The target was a PhnB protein from Rhodobacterales, annotated as a putative DNA-binding, 3-demethylubiquinone-9 3-methyltransferase domain protein: MSIHPYIHFQDGRCREAMAFYAEVLGGTDLMLSRYAELPESPEAWKGSDRIMHARMRVGDGMLMGADDAPGAAGEPQQSVSIMHAPRDAEAGRRIFDRLSEEGSIVVPYGPTSWSPGFGMLRDRFGTHWMLSTTPAAEPPAAEPSSDSVEEAEAHPT

The starting binder was a nanobody of 121 residues: QVQLQESGGGLVQPGGSLRLSCAASGRIDSEDLASWFRQAPGKEREFVAVAIAGGIPRFYADSVQGRFTVSRDDAKNTVYLQMNSLKPEDTAVYYCAIFRLIFNGVGPGYWGQGTQVTVSA

The two are predicted to dock like this:
């Protein structure tokens, strides 16, 4: 049993956003279908580039999305974040920086007492992201309590 | 290879309701496009409704919006069309169609034989 995000994009941006997420998150098997491709579709749908359904694999999960039907308008995403757990803090930094391009940062990316890399942002497509790197298994006696120093470096944004 | 068979059509008075069923001979993938079309005498077949990915989102032709509901039951490999507040202009042969998503598009569809719906006083 699993739960997968289904993003409703505004202003016909599903194709652009999903291609971007595939690049940034390492998504595979990106599939897109347009409203215009439905056989015998309504005339109002012919000629539109709007996406009726999109999906791709990201790790063990699925990311999906769509545009509203041609001529319709939807509501922006509100009160939800998609959480992504990068494999390590360095990958998380890179992904965070890419997703935040032309977007806005809600919580600057950096270490916390519970994660070596955490941040929150709203990207340029209106999607709200939360990145939280899972801590590595603690090595034997190798890692001191220096996480507070890393947190200090990560806060000056 | 999926075969589709519609049922539940018939004669009904204006204002009445019917529930159409579309049974598939094989498994319907959750990402398949489950749709309904109709063809009135002397007219081209027209879109009625489509249910995408787990039955959400759903889209309807303007002429049936608010009166018809498309749904699916994955356990039974069945697609439904609930038709309420029927009007004489809803008289048509109704077809179920399943379209598979393929890489970068929508593939050839599987179509049923159709079921007649007649709305008359």
């Amino acid at each position: 049993m699993s739960i997968h995000p289904y993003i409703h994009f505004q202003d016909g941006r599903c194709r652009e956003a999903m291609a971007f997420y595939a690049e940034v998150l390492g998504g595979t098997d990106l599939m897109l279908s347009r409203y215009a491709e439905l056989p015998e579709s309504p005339e109002a749908w012919k000629g539109s580039d709007r996406i009726m359904h999109a999906r791709m694999r990201v790790g063990d999960g699925m990311l999906m999305g769509a545009d509203d039907a041609p001529g319709a308008a939807g509501e922006p995403q509100q009160s939800v974040s998609i959480m992504h757990a990068p494999r390590d803090a360095e990958a998380g930094r890179r992904i965070f920086d890419r997703l935040s391009e032309e977007g806005s940062i809600v919580v600057p990316y950096g270490p916390t007492s519970w994660s070596p890399g955490f941040g929150m942002l709203r990207d340029r497509f209106g999607t709200h992201w939360m990145l939280s790197t899972t801590p590595a298994a603690e090595p034997p006696a190798a890692e001191p309590s220096s996480d507070s120093v890393e947190e200090a470096e990560a806060h000056p944004t | 290879q999926v075969q589709l068979q519609e049922s539940g059509g018939g004669l009904v008075q204006p204002g009445g309701s019917l529930r159409l069923s579309c049974a598939a001979s094989g498994r319907i993938d959750s990402e398949d496009l489950a749709s309904w079309f109709r063809q009135a005498p002397g007219k081209e077949r027209e879109f009625v409704a489509v249910a995408i990915a787990g039955g959400i989102p759903r889209f309807y032709a303007d002429s049936v919006q608010g009166r018809f509901t498309v749904s699916r039951d994955d356990a039974k490999n069945t697609v439904y069309l609930q038709m309420n507040s029927l009007k004489p202009e809803d008289t048509a042969v109704y077809y179920c169609a399943i379209f598979r998503l393929i890489f970068n598009g929508v593939g050839p569809g599987y179509w049923g034989q159709g079921t007649q719906v007649t709305v008359s006083a």

The site combined target strands (Y6, L32, M52, H53, R55) with a stretch of helices and loops from Y35 to W45. The nanobody's CDR2 lay against target Y6, Y35 and M52, its CDR3 ran beside target L32 and E37, and its framework covered target L38, P39, E40, P42 and W45. Residues are numbered sequentially along each chain. All structures and binding effects described here were predicted by computation, and none was measured.

## Design 1: N104V

N104V replaced a CDR3 asparagine that only grazed target L32 and E37. The design ranked worse than the parent sequence, initially the starting nanobody. It could not be placed reliably on the target. The loop may have needed a polar side chain here, although such light contacts offered little explanation.

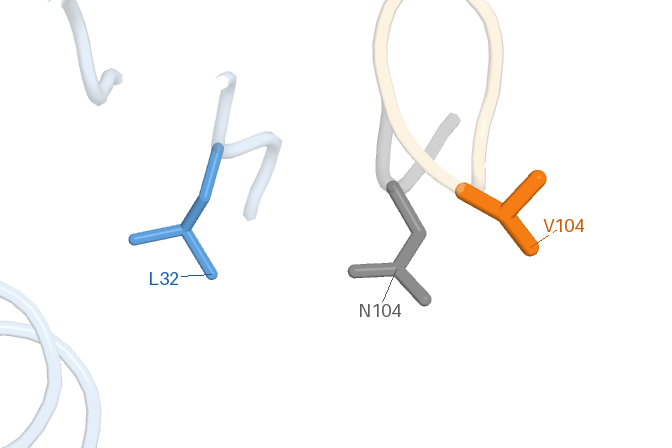
N104V beside target L32, with the old side chain in gray, the new one in orange and target residues in blue. Here and below, any dashes link polar atoms that lie close in one sampled model; a bond that most other predictions lack is treated as absent in the text.

## Design 2: E31D, F99Y, F103Y, G105L

In CDR1, E31D shortened the salt-bridge partner of target R55. In CDR3, F99Y added a hydroxyl to a ring resting on target L38 and P39, F103Y altered one brushing target L30 and M31, and G105L replaced a glycine whose backbone bonded to that of target L32. Together they were predicted to impair binding. The pose became uncertain, and no single replacement could be blamed.

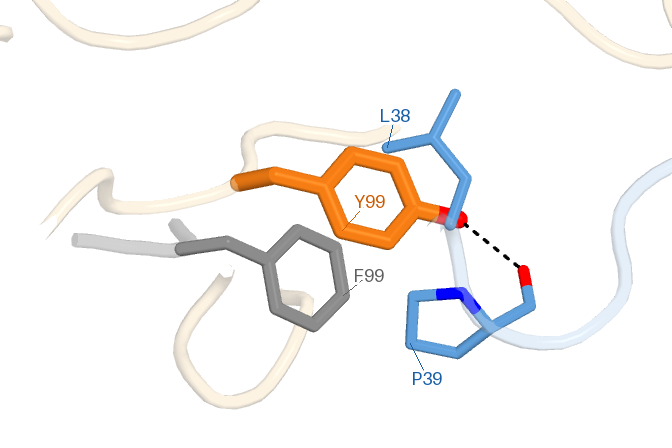
F99Y with target L38 and P39.

## Design 3: N104L

N104L put a leucine where the asparagine had lightly touched target L32 and E37. This design ranked worse than the parent sequence and had no dependable pose. As with valine, exchanging an amide for a hydrocarbon seemed to suit the position poorly.

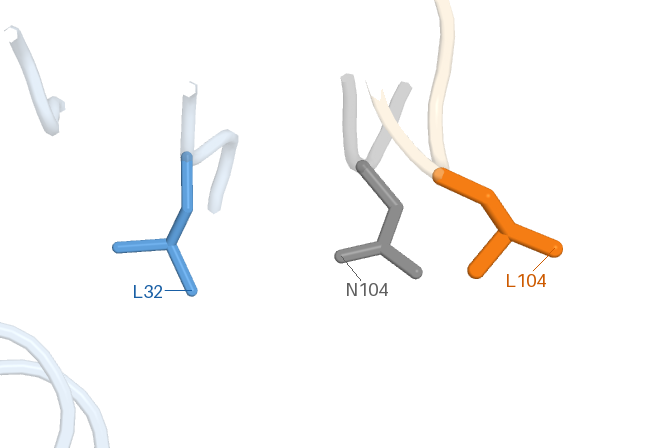
N104L beside target L32.

## Design 4: V50F, I52Q, F59M, F103V

V50F enlarged a CDR2 residue at the edge of target W45. I52Q made a contact with target M52 and H53 polar, F59M removed a ring lying against target Y35, W45 and A69, and F103V shrank a marginal contact with target L30 and M31. The ranking fell. No clear binding mode emerged, possibly because the nonpolar face of CDR2 had been disturbed.

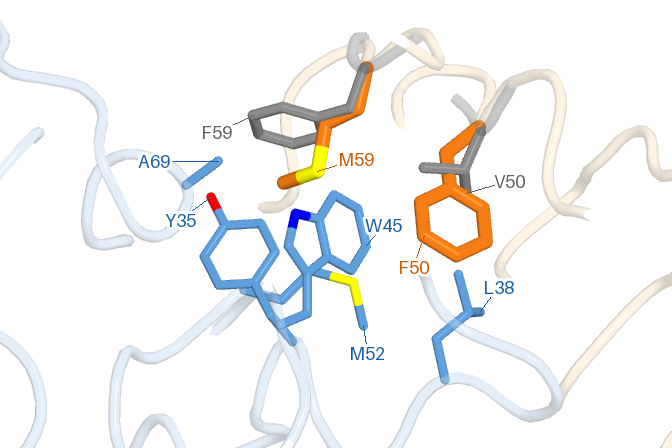
F59M and V50F, laid onto the parent sequence's pose, with target Y35, L38, W45, M52 and A69.

## Design 5: L33E, I52F, F99L, N104F

L33E in CDR1 and I52F in CDR2 both changed residues that lay against target M52. F99L removed the ring on target L38 and P39, and N104F introduced one near target L32 and E37. The combination was predicted to impair binding. Its placement was unresolved; a charge beside the nonpolar methionine was one plausible cost among several.

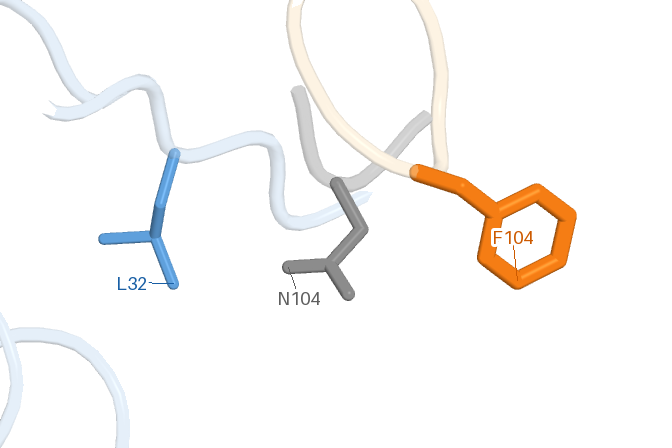
N104F, laid onto the parent sequence's pose, beside target L32.

## Design 6: P57E, L101K, N104H, V106T

P57E and L101K put charges at nonpolar contacts with target Y6 and H53, respectively. N104H changed the asparagine near target L32 and E37, while V106T added a hydroxyl to a residue leaning on target E37. The parent sequence ranked above this design, whose pose was too uncertain to show which replacement mattered.

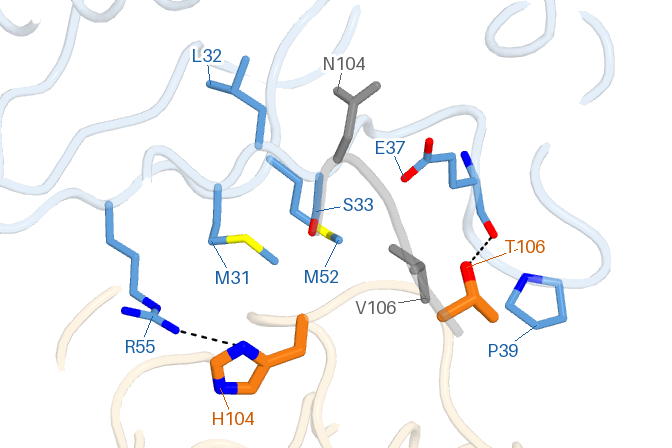
V106T and N104H with target residues including M31, L32, S33 and E37.

## Design 7: E31S

E31S removed the CDR1 glutamate that lay along target R55 and formed a salt bridge with it. On its own, this was predicted to impair binding. The complex could no longer be modelled with confidence. Serine lacks both the charge and the reach of glutamate, so the ion pair had probably helped to anchor the nanobody.

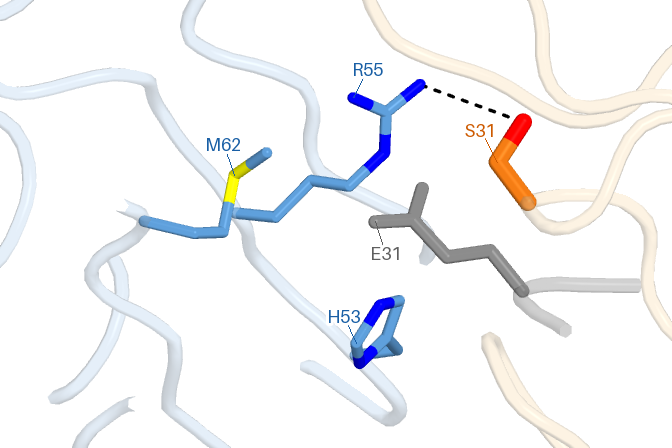
E31S with target H53, R55 and M62.

## Design 8: I52H, P57Y, I102N, N104L

I52H and P57Y brought aromatic rings into CDR2, where the isoleucine had touched target M52 and H53 and the proline target Y6. I102N and N104L changed faint CDR3 contacts, with target M31 and with target L32 and E37, respectively. The design ranked worse and lacked a trustworthy pose. N104L had already been unfavorable alone, so the other replacements could not be judged.

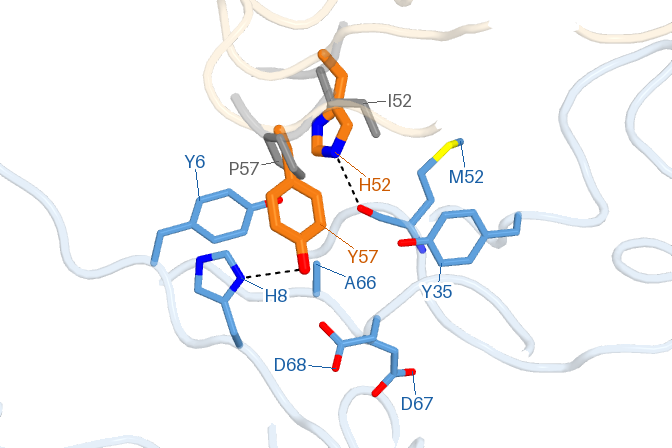
P57Y and I52H with target residues including Y6, H8, Y35 and M52.

## Design 9: P57R

P57R exchanged the compact CDR2 proline resting on target Y6 for a long, positively charged side chain. It was predicted to improve binding greatly, and the design became the parent sequence.

R57 kept the contact with target Y6 and added hydrogen bonds to target Y35 and to the backbone of target M52 and D67. Arginine's reach and its several hydrogen-bond donors probably let it engage groups that proline could not. Nearby, binder V50 gained contact with target L38, while binder F47 lost contact with target W45.

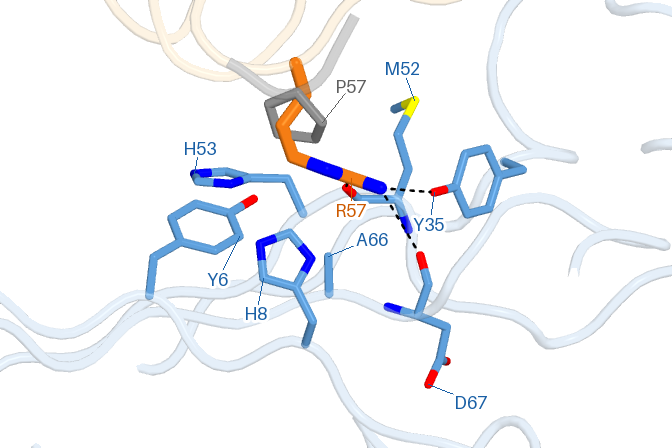
P57R with target residues including Y6, Y35, M52 and D67.

## Design 10: E31D, R57Y, F99L, F103G

E31D shortened the glutamate that paired with target R55 and now also bonded to target H53. R57Y replaced the arginine linking target Y6, Y35, M52 and D67. F99L and F103G removed rings touching target L38 and P39 and, lightly, target L30 and M31. The design ranked far worse than the new parent sequence. No pose was well supported, perhaps because two polar anchors had been altered at once.

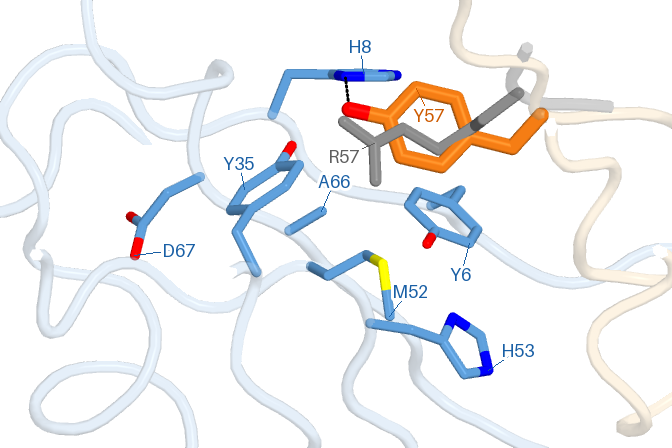
R57Y with target residues including Y6, Y35, M52 and D67.

## Design 11: E31D, R57V, N104V, G105S

E31D again shortened the partner of target R55, and R57V removed the side chain bonded to target Y35, M52 and D67. N104V changed a loose contact with target L30 to L32 and E37, and G105S replaced the glycine whose backbone bonded to target L32 and S33. Predicted binding was severely impaired, and the orientation was left undefined. Valine could not supply the arginine's hydrogen bonds, though the other replacements may have contributed.

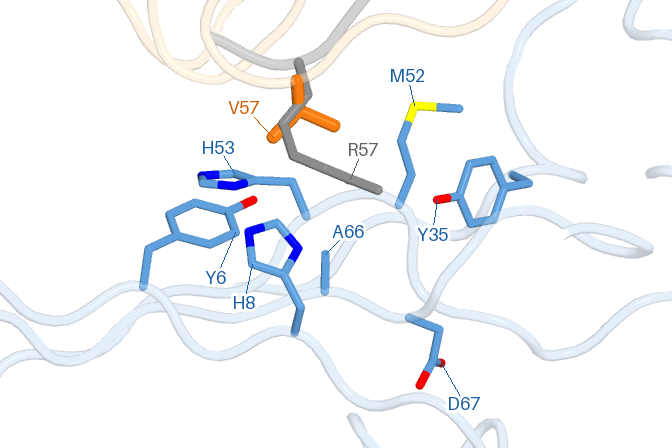
R57V with target residues including Y6, Y35, M52 and D67.

## Design 12: A53T, R57Y, F59I, N104G

In CDR2, A53T enlarged a residue skimming target Y6 and H53, R57Y replaced the hydrogen-bonding arginine, and F59I removed the ring against target Y35, W45 and A69. In CDR3, N104G removed a side chain near target L32. The ranking dropped steeply, and no convincing complex remained. Changing both of these contacts with target Y35 may have loosened CDR2.

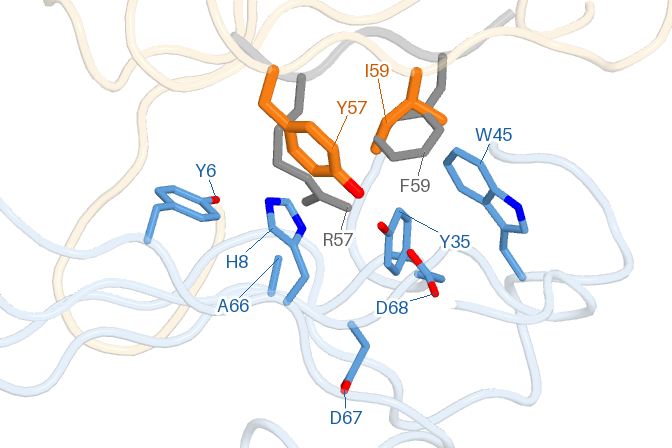
R57Y and F59I with target residues including Y6, Y35, W45 and D67.

## Design 13: D32Y, R57P, I102V, V106I

D32Y changed a CDR1 residue with no steady target contact, and R57P restored proline in place of the arginine bonded to target Y35, M52 and D67. I102V trimmed a slight contact with target M31, and V106I enlarged one with target E37. The set was predicted to impair binding greatly and gave no reliable pose. Undoing P57R could have accounted for much of the loss.

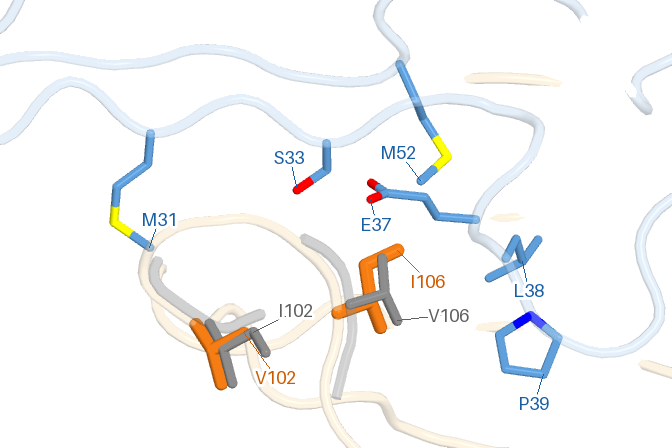
V106I and I102V with target residues including M31, S33 and E37.

## Design 14: R57S

R57S alone replaced the arginine that lay on target Y6 and bonded to target Y35, M52 and D67. The design ranked worse. S57 made no lasting contact with the target, although binder F47 regained target W45. Serine was apparently too short to reach the arginine's partners, so polarity alone did not suffice.

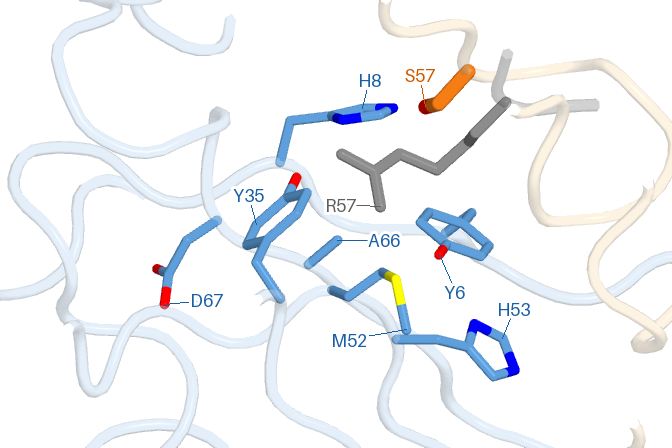
R57S with target residues including Y6, Y35, M52 and D67.

## Design 15: R58T, L101A, F103N, N104D

R58T changed a CDR2 residue with no steady target contact. In CDR3, L101A shortened a leucine now resting on target M31, F103N replaced the ring brushing target L30 and M31, and N104D added a negative charge near target L32 and E37. This combination was predicted to improve binding and became the parent sequence.

D104 formed a salt bridge with target R15, and N103 made a backbone-to-backbone hydrogen bond with target L32. A101 only grazed target M31, and T58 remained out of contact. Binder F59 gained target M52 and lost target A69. The new polar pairings may have outweighed the lost hydrophobic contact, but no replacement was isolated.

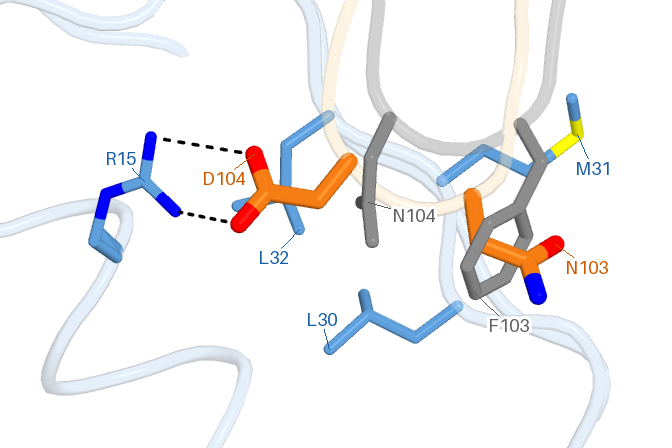
N104D and F103N with target R15, L30, M31 and L32.

## Design 16: P108G

P108G replaced a CDR3 proline that made no steady contact with the target. The design ranked better and was carried forward.

G108 did not engage the target either, but the loop's contacts shifted. Binder D104 took over the backbone-to-backbone bond with target L32 and gained a backbone bond to target R34, while binder N103 bonded to the L32 backbone in a different way. Binder E31 lost its hydrogen bond to target H53, and binder F37 its contact with target P39. Glycine's flexibility may have let CDR3 settle more closely along the target strand.

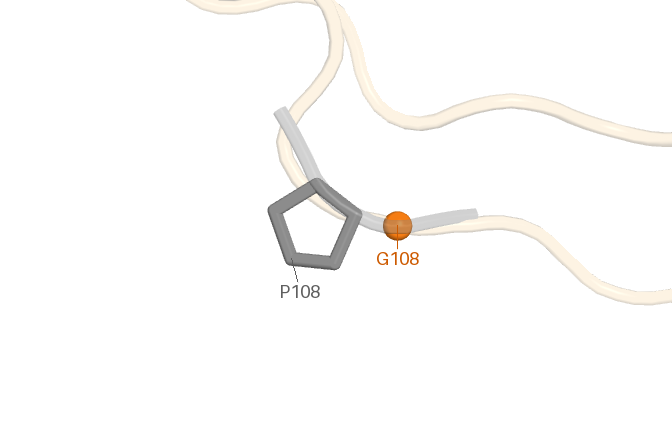
P108G, with no target residue close enough to be drawn.

## What the predictions favored

Design 16 was the best overall. It carried P57R, R58T, L101A, F103N, N104D and P108G, had a confidently modelled interface and ranked far better than the start: QVQLQESGGGLVQPGGSLRLSCAASGRIDSEDLASWFRQAPGKEREFVAVAIAGGIRTFYADSVQGRFTVSRDDAKNTVYLQMNSLKPEDTAVYYCAIFRAINDGVGGGYWGQGTQVTVSA

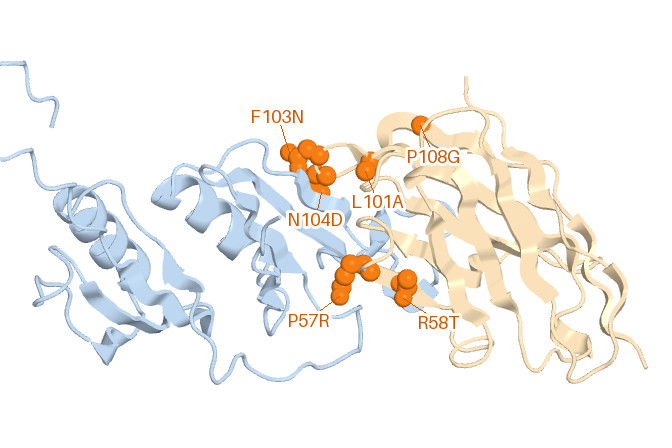
The final complex, with the target in pale blue, the binder in pale orange and side chains that differ from the start as orange spheres.

The predictions favored polar anchors around a nonpolar center. The clearest preference was for arginine at binder position 57, which in the final model bonded to target Y6, Y35 and the M52 backbone. Glutamate was favored at binder position 31, opposite target R55. Binder D104 paired with target R15 and R34 despite the like charge of target E37 nearby, although its benefit was seen only in combination. Binder residues 103 to 105 supplied hydrogen bonds along target L32, R34 and E37, apparently helped by a flexible glycine at 108.

At the center, binder L33, V50 and I52 and the rings of F47, F59 and F99 covered target Y35, L38, P39, P42, W45 and M52. Binder F37, R45 and W111 surrounded target E40, with R45 providing a salt bridge. These residues were retained throughout, though none was tested alone. The predictions argued against proline or serine at binder position 57, serine at 31 and aliphatic side chains at 104, and gave no support to changing several established contacts at once.